Side-chain substitutions in a minibinder against an acyl-CoA thioesterase

The site on this Syntrophomonadaceae bacterium acyl-CoA thioesterase poses a double chemical problem. An exposed strand edge offers backbone groups for hydrogen bonding, while the adjoining helix mixes hydrophobic side chains with polar ones. The 69-residue starting binder lays its second strand along that edge and its second helix against the target's helix. All structures and binding outcomes here come from computation, with no experimental measurement behind them.

Target: MNMIEGYHFCHSIRIRYTEIDGQMIVLNSNYLNYIVVTNCEFFRQLGIDVTNFEKAQFDIALVASNLEFKEPGFFDDLIQVNLKIGEIGNKSYKAEYAMVRETTGELLFTAKNVYVCFNPILKKSTPIPDYVRKKFQALQNT

Starting binder: MYRLRLSLGNADYEDEEALKAFKRFKKAVKKLKKSNSPADRRELFRELENVVEVFTREYPFGIVVDIEI

Backbone model:
């Protein structure tokens, strides 16, 4: 299944049995974790080592989120998580997510998030590092 | 600034579990505003997960959740 037009990255996640509630649908809180997984893979593809802050000098904190739960996900569904980078500020950026069932194209969930760059040692927000800013901007310049 | 906003068709503010979850979320927000620590940020994320779970249990779809931290 092709990435949604206008998006910059996608990652496929298989819904596992442990993510299903008693009604046999994905427990809605798991969609938040699918975002986290996708962010990690996105940064990995960009060559940003999110496991090592001292090397990357880049970490983020969620400061705003708009979540829409549209349709159920089921055990063993393959979900394509589409991600695009929106507005890039000095210390913050917006990211949008659209999660579709690969077999049907059905839209299950969307999120619009605002992230702030953060130094976890100093406990302070920081400007987006230049090398990260350039990578994000390159994605937007198609 | 942190806030939780839910758009539900039939909100039930008499649900004690939902009220407790929202109270816990607000407390986690206050704590994070003081400390700005990674540990408190992880706690807030866990409380957000719990709020989403509790508030969407009975009406899981057609719901919008707005959060500002």
């Amino acid at each position: 299944m092709n990435m949604i037009e206008g998006y910059h990255f996608c990652h496929s996640i298989r819904i596992r049995y442990t993510e299903i509630d008693g009604q046999m649908i994905v427990l809605n809180s798991n969609y938040l974790n699918y975002i986290v997984v996708t962010n990690c893979e996105f940064f990995r593809q960009l060559g940003i080592d999110v496991t090592n802050f001292e090397k990357a000098q880049f970490d983020i904190a969620l400061v705003a989120s708009n979540l829409e739960f549209k349709e159920p996900g089921f055990f063993d569904d393959l979900i394509q998580v589409n991600l695009k980078i929106g507005e890039i500020g000095n210390k913050s950026y917006k990211a949008e997510y659209a999660m579709v069932r690969e077999t049907t194209g059905e839209l299950l969930f969307t999120a619009k998030n605002v992230y702030v760059c953060f130094n976890p040692i100093l406990k302070k927000s920081t400007p987006i590092p230049d090398y990260v800013r350039k990578k994000f901007q390159a994605l937007q310049n198609t | 600034m942190y806030r939780l906003r839910l758009s539900l068709g039939n909100a039930d503010y008499e649900d004690e579990e939902a009220l407790k979850a929202f109270k816990r979320f607000k407390k986690a927000v206050k704590k994070l505003k003081k400390s700005n620590s990674p540990a408190d940020r992880r706690e807030l994320f866990r409380e957000l997960e719990n709020v989403v779970e509790v508030f969407t249990r009975e009406y899981p779809f057609g719901i919008v959740v707005d959060i500002e931290i």

Residues belong to the binder unless labelled as the target's. Each candidate is built from and compared with the reference, the best design so far, which is initially the starting binder.

Candidate 1. Predicted affinity class for E49D, V65G and I67V: severely compromised. In the reference, helix residue E49 hydrogen-bonds to target N33, while strand residues V65 and I67 pair with target L67 and S65. All three side chains shrink, and glycine may loosen the strand, but the candidate has no reliable pose to test that idea.

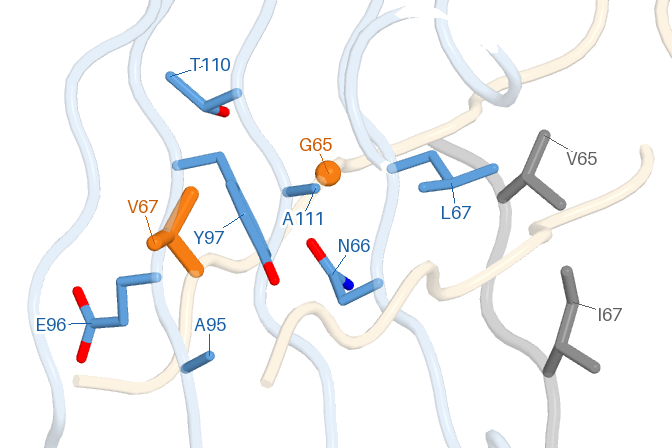
I67V and V65G overlaid on the reference pose near target N66 and L67, with old side chains gray, new ones orange and target residues blue. In every panel, a dashed line is a polar contact in that particular model; some don't hold up in repeat predictions, and the text doesn't count them.

Candidate 2. The F45L, T56A, E68D variant is likely to bind far less avidly than the reference. On the helix, F45 covers target L32 and V36, and T56 hydrogen-bonds to target N28; E68 only grazes the target strand. Losing the ring and the hydroxyl could both matter, though the modelled placement is too uncertain to say.

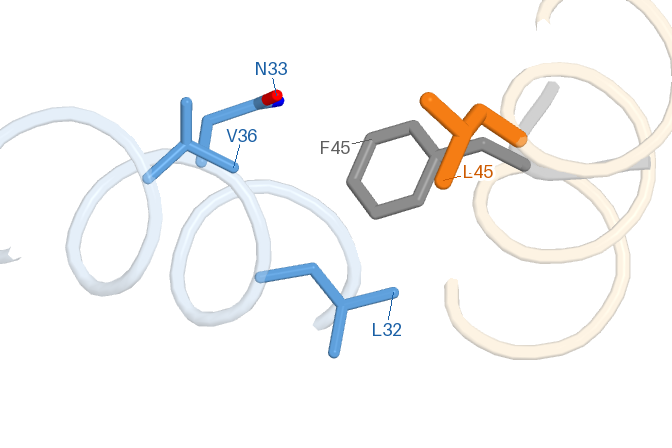
F45L overlaid on the reference pose beside target L32, N33 and V36.

Candidate 3. The V65A, E68L, I69F variant shows sharply reduced predicted binding. V65 and I69 pair with and rest against target L67 and V63, respectively. Alanine offers less surface and favors strands less, while phenylalanine needs more room. No dependable pose emerges, and neither effect can be separated from that of the peripheral E68L.

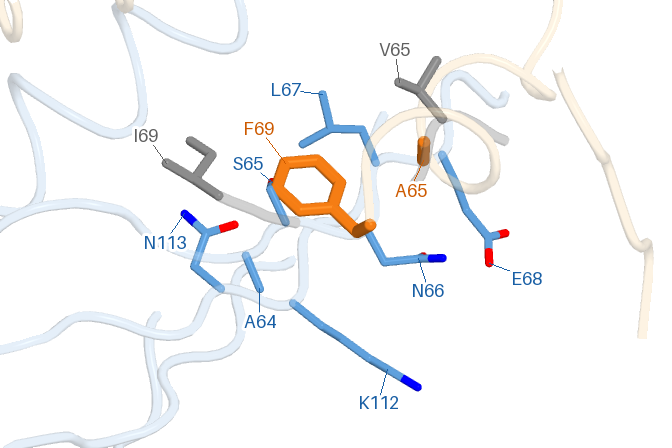
V65A and I69F overlaid on the reference pose along target A64 to E68.

Candidate 4. Predicted affinity class for F45L, D66M and I67S: severely compromised. The substitutions remove the ring over target L32 and V36, the carboxylate bonded to target N66, and the hydrophobic side chain against target S65. Without a credible pose, the loss cannot be assigned to any one of them.

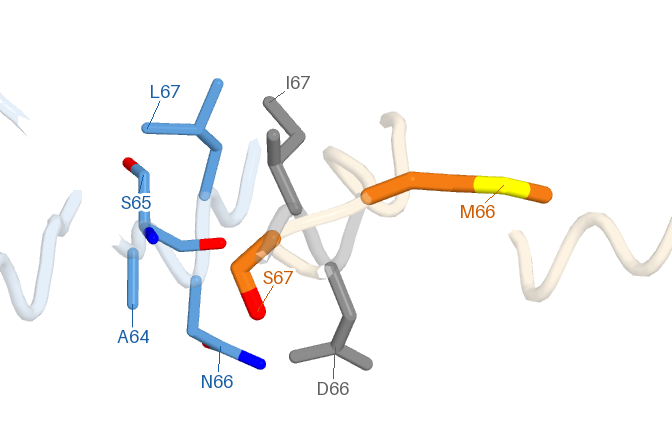
D66M and I67S overlaid on the reference pose along target A64 to L67.

Candidate 5. The V65I variant is likely to bind far more avidly than the reference. Position 65 keeps its backbone pairing with target L67, while its side-chain contact shifts from that leucine to target F69. Isoleucine retains the branching that suits a strand, and its extra carbon plausibly fills space beside the ring. Elsewhere, R41 trades contact with target A61 for a salt bridge to target D59, and F45 and V52 reach target N33 and S29. This candidate becomes the reference.

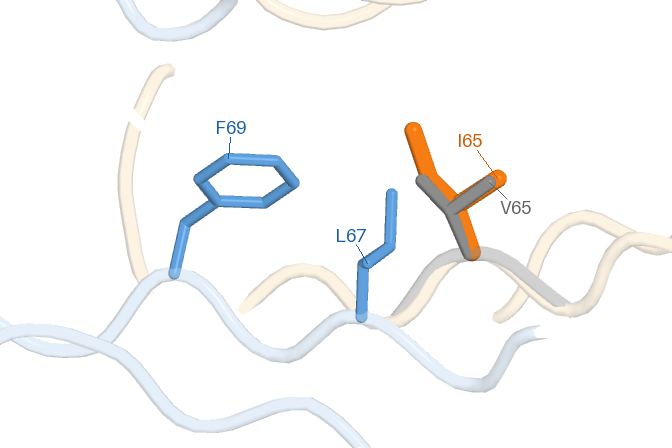
V65I beside target L67 and F69.

Candidate 6. The S35D, I63L, D66E variant shows reduced predicted binding. D35, ending the first helix, gains a salt bridge and a backbone hydrogen bond with target K123, but N36 loses its hold on that lysine. L63 still pairs with target F69 yet gives up isoleucine's side-chain contact, and E66 keeps the bond to target N66. The lost contacts may outweigh the new charge pair.

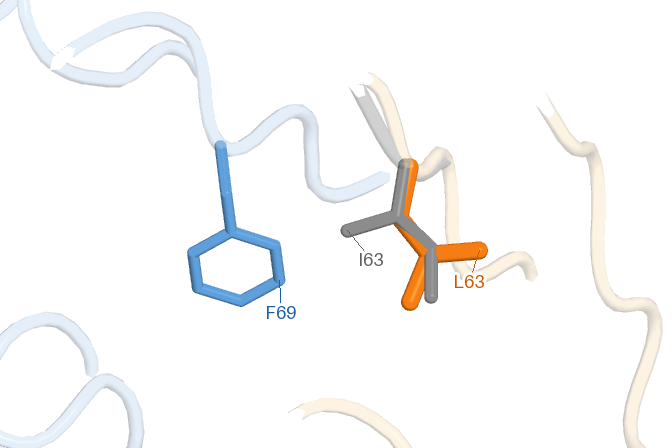
I63L beside target F69.

Candidate 7. Predicted affinity class for G62N: unaltered. Either residue pairs with target F69 through the backbone, which probably explains why the added amide makes little difference. Contact with target I25 passes from F61 to P60. The reference keeps glycine.

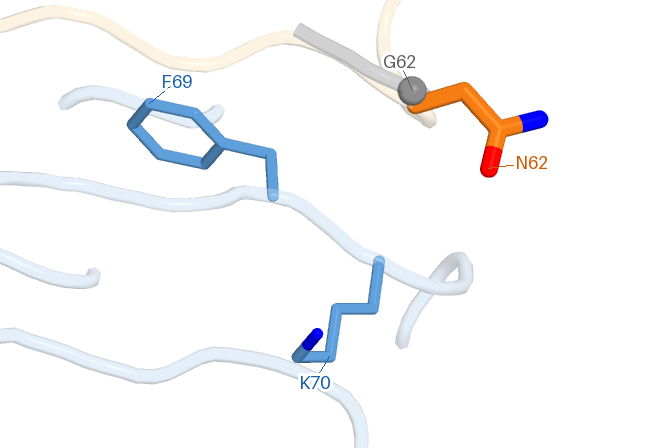
G62N beside target F69 and K70.

Candidate 8. The L48M, E49R, I69L variant is likely to bind about as well as the reference. M48 exchanges target L32 for target L62, while the longer R49 picks up target L32 and preserves the bond to target N33. L69 reproduces isoleucine's contacts. N36 and R41 lose touch with target K123 and F118, so gains and losses may cancel. Nothing is carried forward.

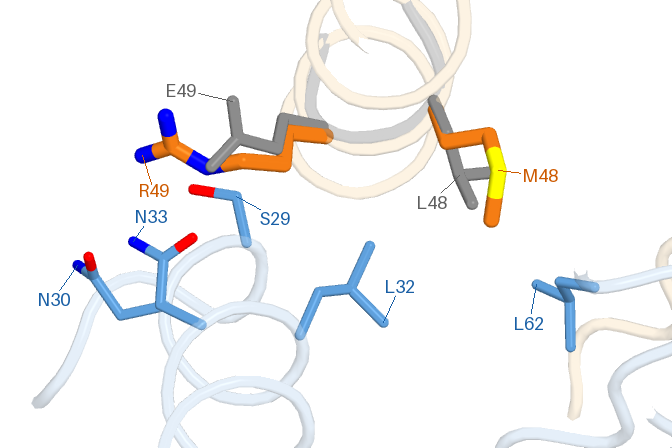
E49R and L48M with target S29, L32, N33 and L62.

Candidate 9. The R3Q variant shows reduced predicted binding. R3, on the first strand, only brushes target N66, and glutamine makes no steady contact. So small a change in contacts does not explain the loss; an effect on charge or on the binder's own sheet is possible.

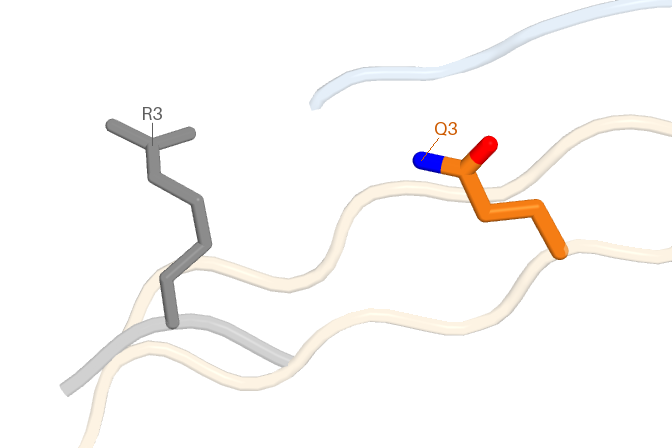
R3Q with the old binder overlaid on the new pose and no target residue close enough to draw.

Candidate 10. Predicted affinity class for S35D, V52Y and D66W: severely compromised. V52 sits among target N28, S29, L32 and F69, where tyrosine may be too bulky. Tryptophan replaces the carboxylate bonded to target N66, and aspartate adds charge near target K123. The candidate cannot be placed with confidence, so crowding remains an inference.

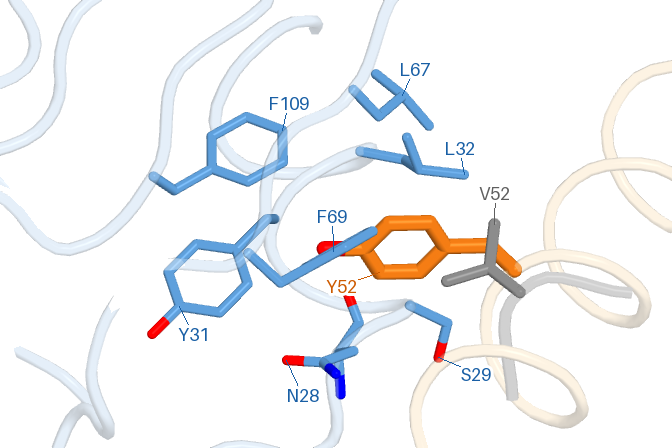
V52Y overlaid on the reference pose among target N28, S29, L32 and F69.

Candidate 11. The I65A, I67L, E68A variant is likely to bind far less avidly than the reference. Backbone pairing survives, but A65 no longer reaches target F69, and L67 loses side-chain contact with target S65. Position 68 stays marginal. The helix also loses its F45 and V52 contacts with target N33 and S29. This partly reverses candidate 5, suggesting that backbone pairing needs side-chain support.

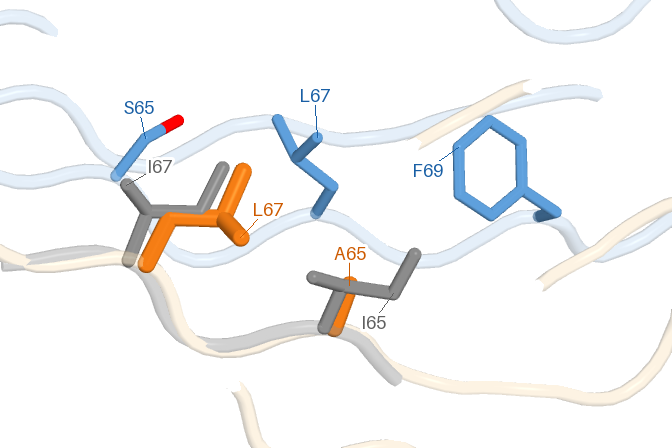
I67L and I65A with target S65, L67 and F69.

Candidate 12. The F61V, G62Y, D66S variant shows sharply reduced predicted binding. In the loop before the second strand, F61 spreads across target I25, K70, E71 and P72, a surface valine is unlikely to cover. Tyrosine adds bulk where strand pairing begins, and serine shortens the reach toward target N66. No trustworthy pose distinguishes these effects.

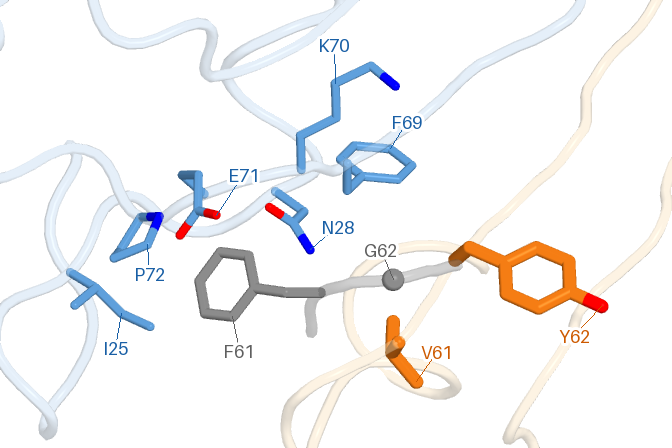
F61V and G62Y overlaid on the reference pose near target I25 and F69 to P72.

Candidate 13. Predicted affinity class for E53Q, T56G and I67V: compromised. Glycine gives up threonine's hydrogen bond to target N28 and its contact with target F69. Q53 leaves target L27, and V67 keeps its backbone pairing but loses side-chain contact with target S65 and L67. T56G is a plausible cause, since glycine also destabilizes helices, but it is not isolated.

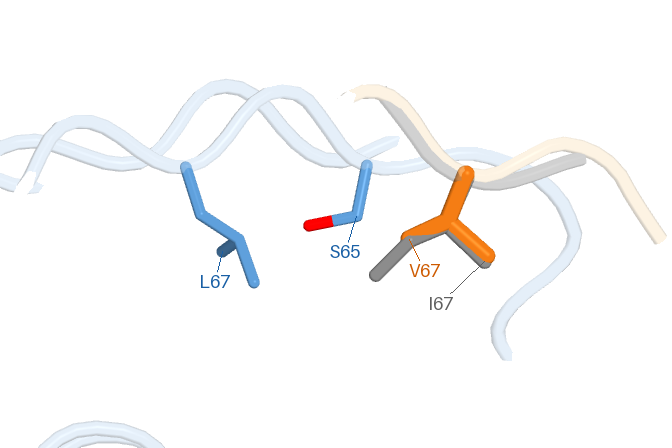
I67V beside target S65 and L67.

Candidate 14. The F61W, D66E, E68D variant is likely to bind about as well as the reference. Tryptophan covers target I25, E71 and P72, though no longer K70. E66 still bonds to target N66, and D68 remains peripheral. Preserving aromatic and acidic character seems sufficient, despite a few lost contacts elsewhere. The reference is unchanged.

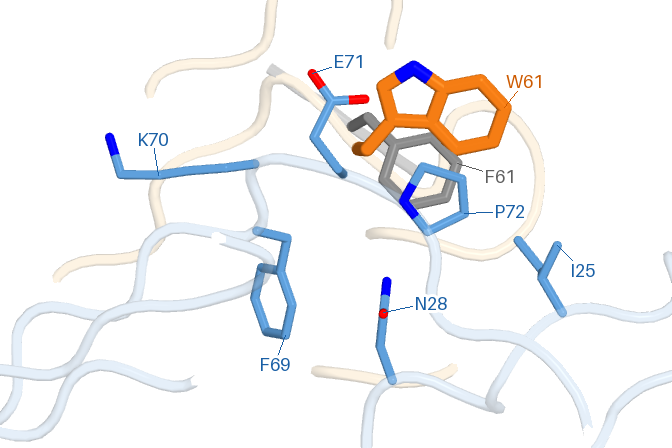
F61W with target I25, K70, E71 and P72.

Candidate 15. The N36H, E53Q, V64S variant shows improved predicted binding. In the loop between the helices, H36 stays against target F118 and K123 but loses asparagine's hydrogen bond. Q53 retains target L27 and bonds to the backbone of target N28 and S29; unlike glutamate, its amide can donate hydrogen bonds. It lacks these bonds in candidate 13, so context appears to matter. S64 trades valine's contact with target E68 for a hydrogen bond to target N66. The new polar contacts may account for the gain, and all three substitutions enter the reference.

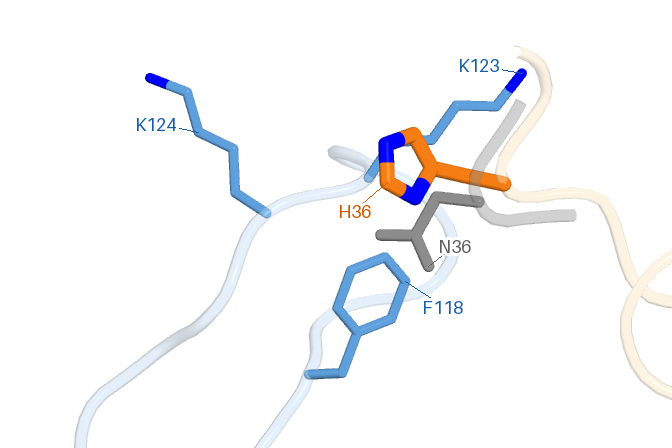
N36H beside target F118, K123 and K124.

Candidate 16. Predicted affinity class for E49K, G62N and I67V: improved. Lysine keeps the bond to target N33 and lays its long chain against target S29, L32 and N33, while V52 loses target L32. N62 and V67 maintain backbone pairing, although valine sheds isoleucine's side-chain contacts. K49 is a plausible contributor, but arginine makes similar contacts in candidate 8 without a net gain, so the credit stays with the group. All three are kept.

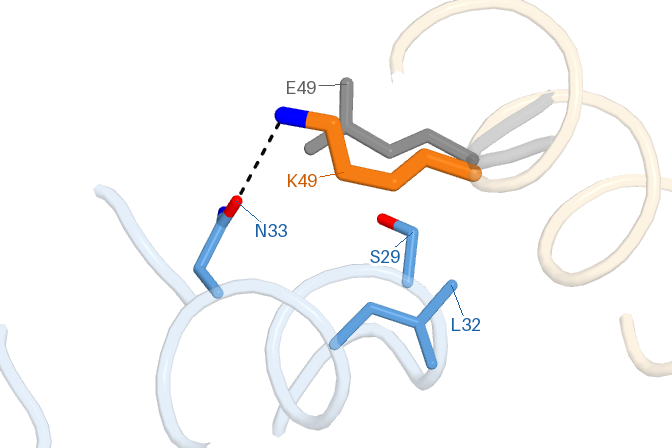
E49K beside target S29, L32 and N33.

Candidate 16 is the best design overall, with a confidently modelled interface and far stronger predicted binding than the start. It carries N36H, E49K, E53Q, G62N, V64S, I65 in place of V65, and I67V.

Final binder: MYRLRLSLGNADYEDEEALKAFKRFKKAVKKLKKSHSPADRRELFRELKNVVQVFTREYPFNISIDVEI

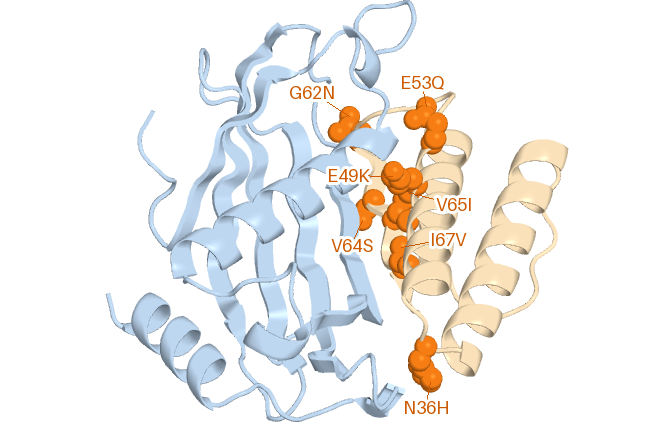
The final complex, with the target pale blue, the binder pale orange and side chains that differ from the start shown as orange spheres.

The predictions favor a binder strand paired with target V63, S65, L67 and F69 and backed by hydrophobic side chains. The clearest preference is isoleucine at 65, reaching target F69. Beside it, the favored design keeps isoleucine at 63, isoleucine or valine at 67, an aliphatic residue at 69, and serine at 64 and an acid at 66 to bond with target N66. Position 62 accepts glycine or asparagine, and 61 appears to suit an aromatic ring near target P72.

On the helix, the models favor F45 and L48 over target L32, a compact V52, a long K49 reaching target N33, and T56 and Q53 bonding around target N28 and S29. R41 pairs with target D59, H36 meets target F118 and K123, and R3 is worth retaining despite its slight contact. The predictions argue against glycine or alanine at 56 or 65, smaller residues at 45 or 61, and large rings at 52, 62, 66 or 69, although these warnings all come from combined substitutions.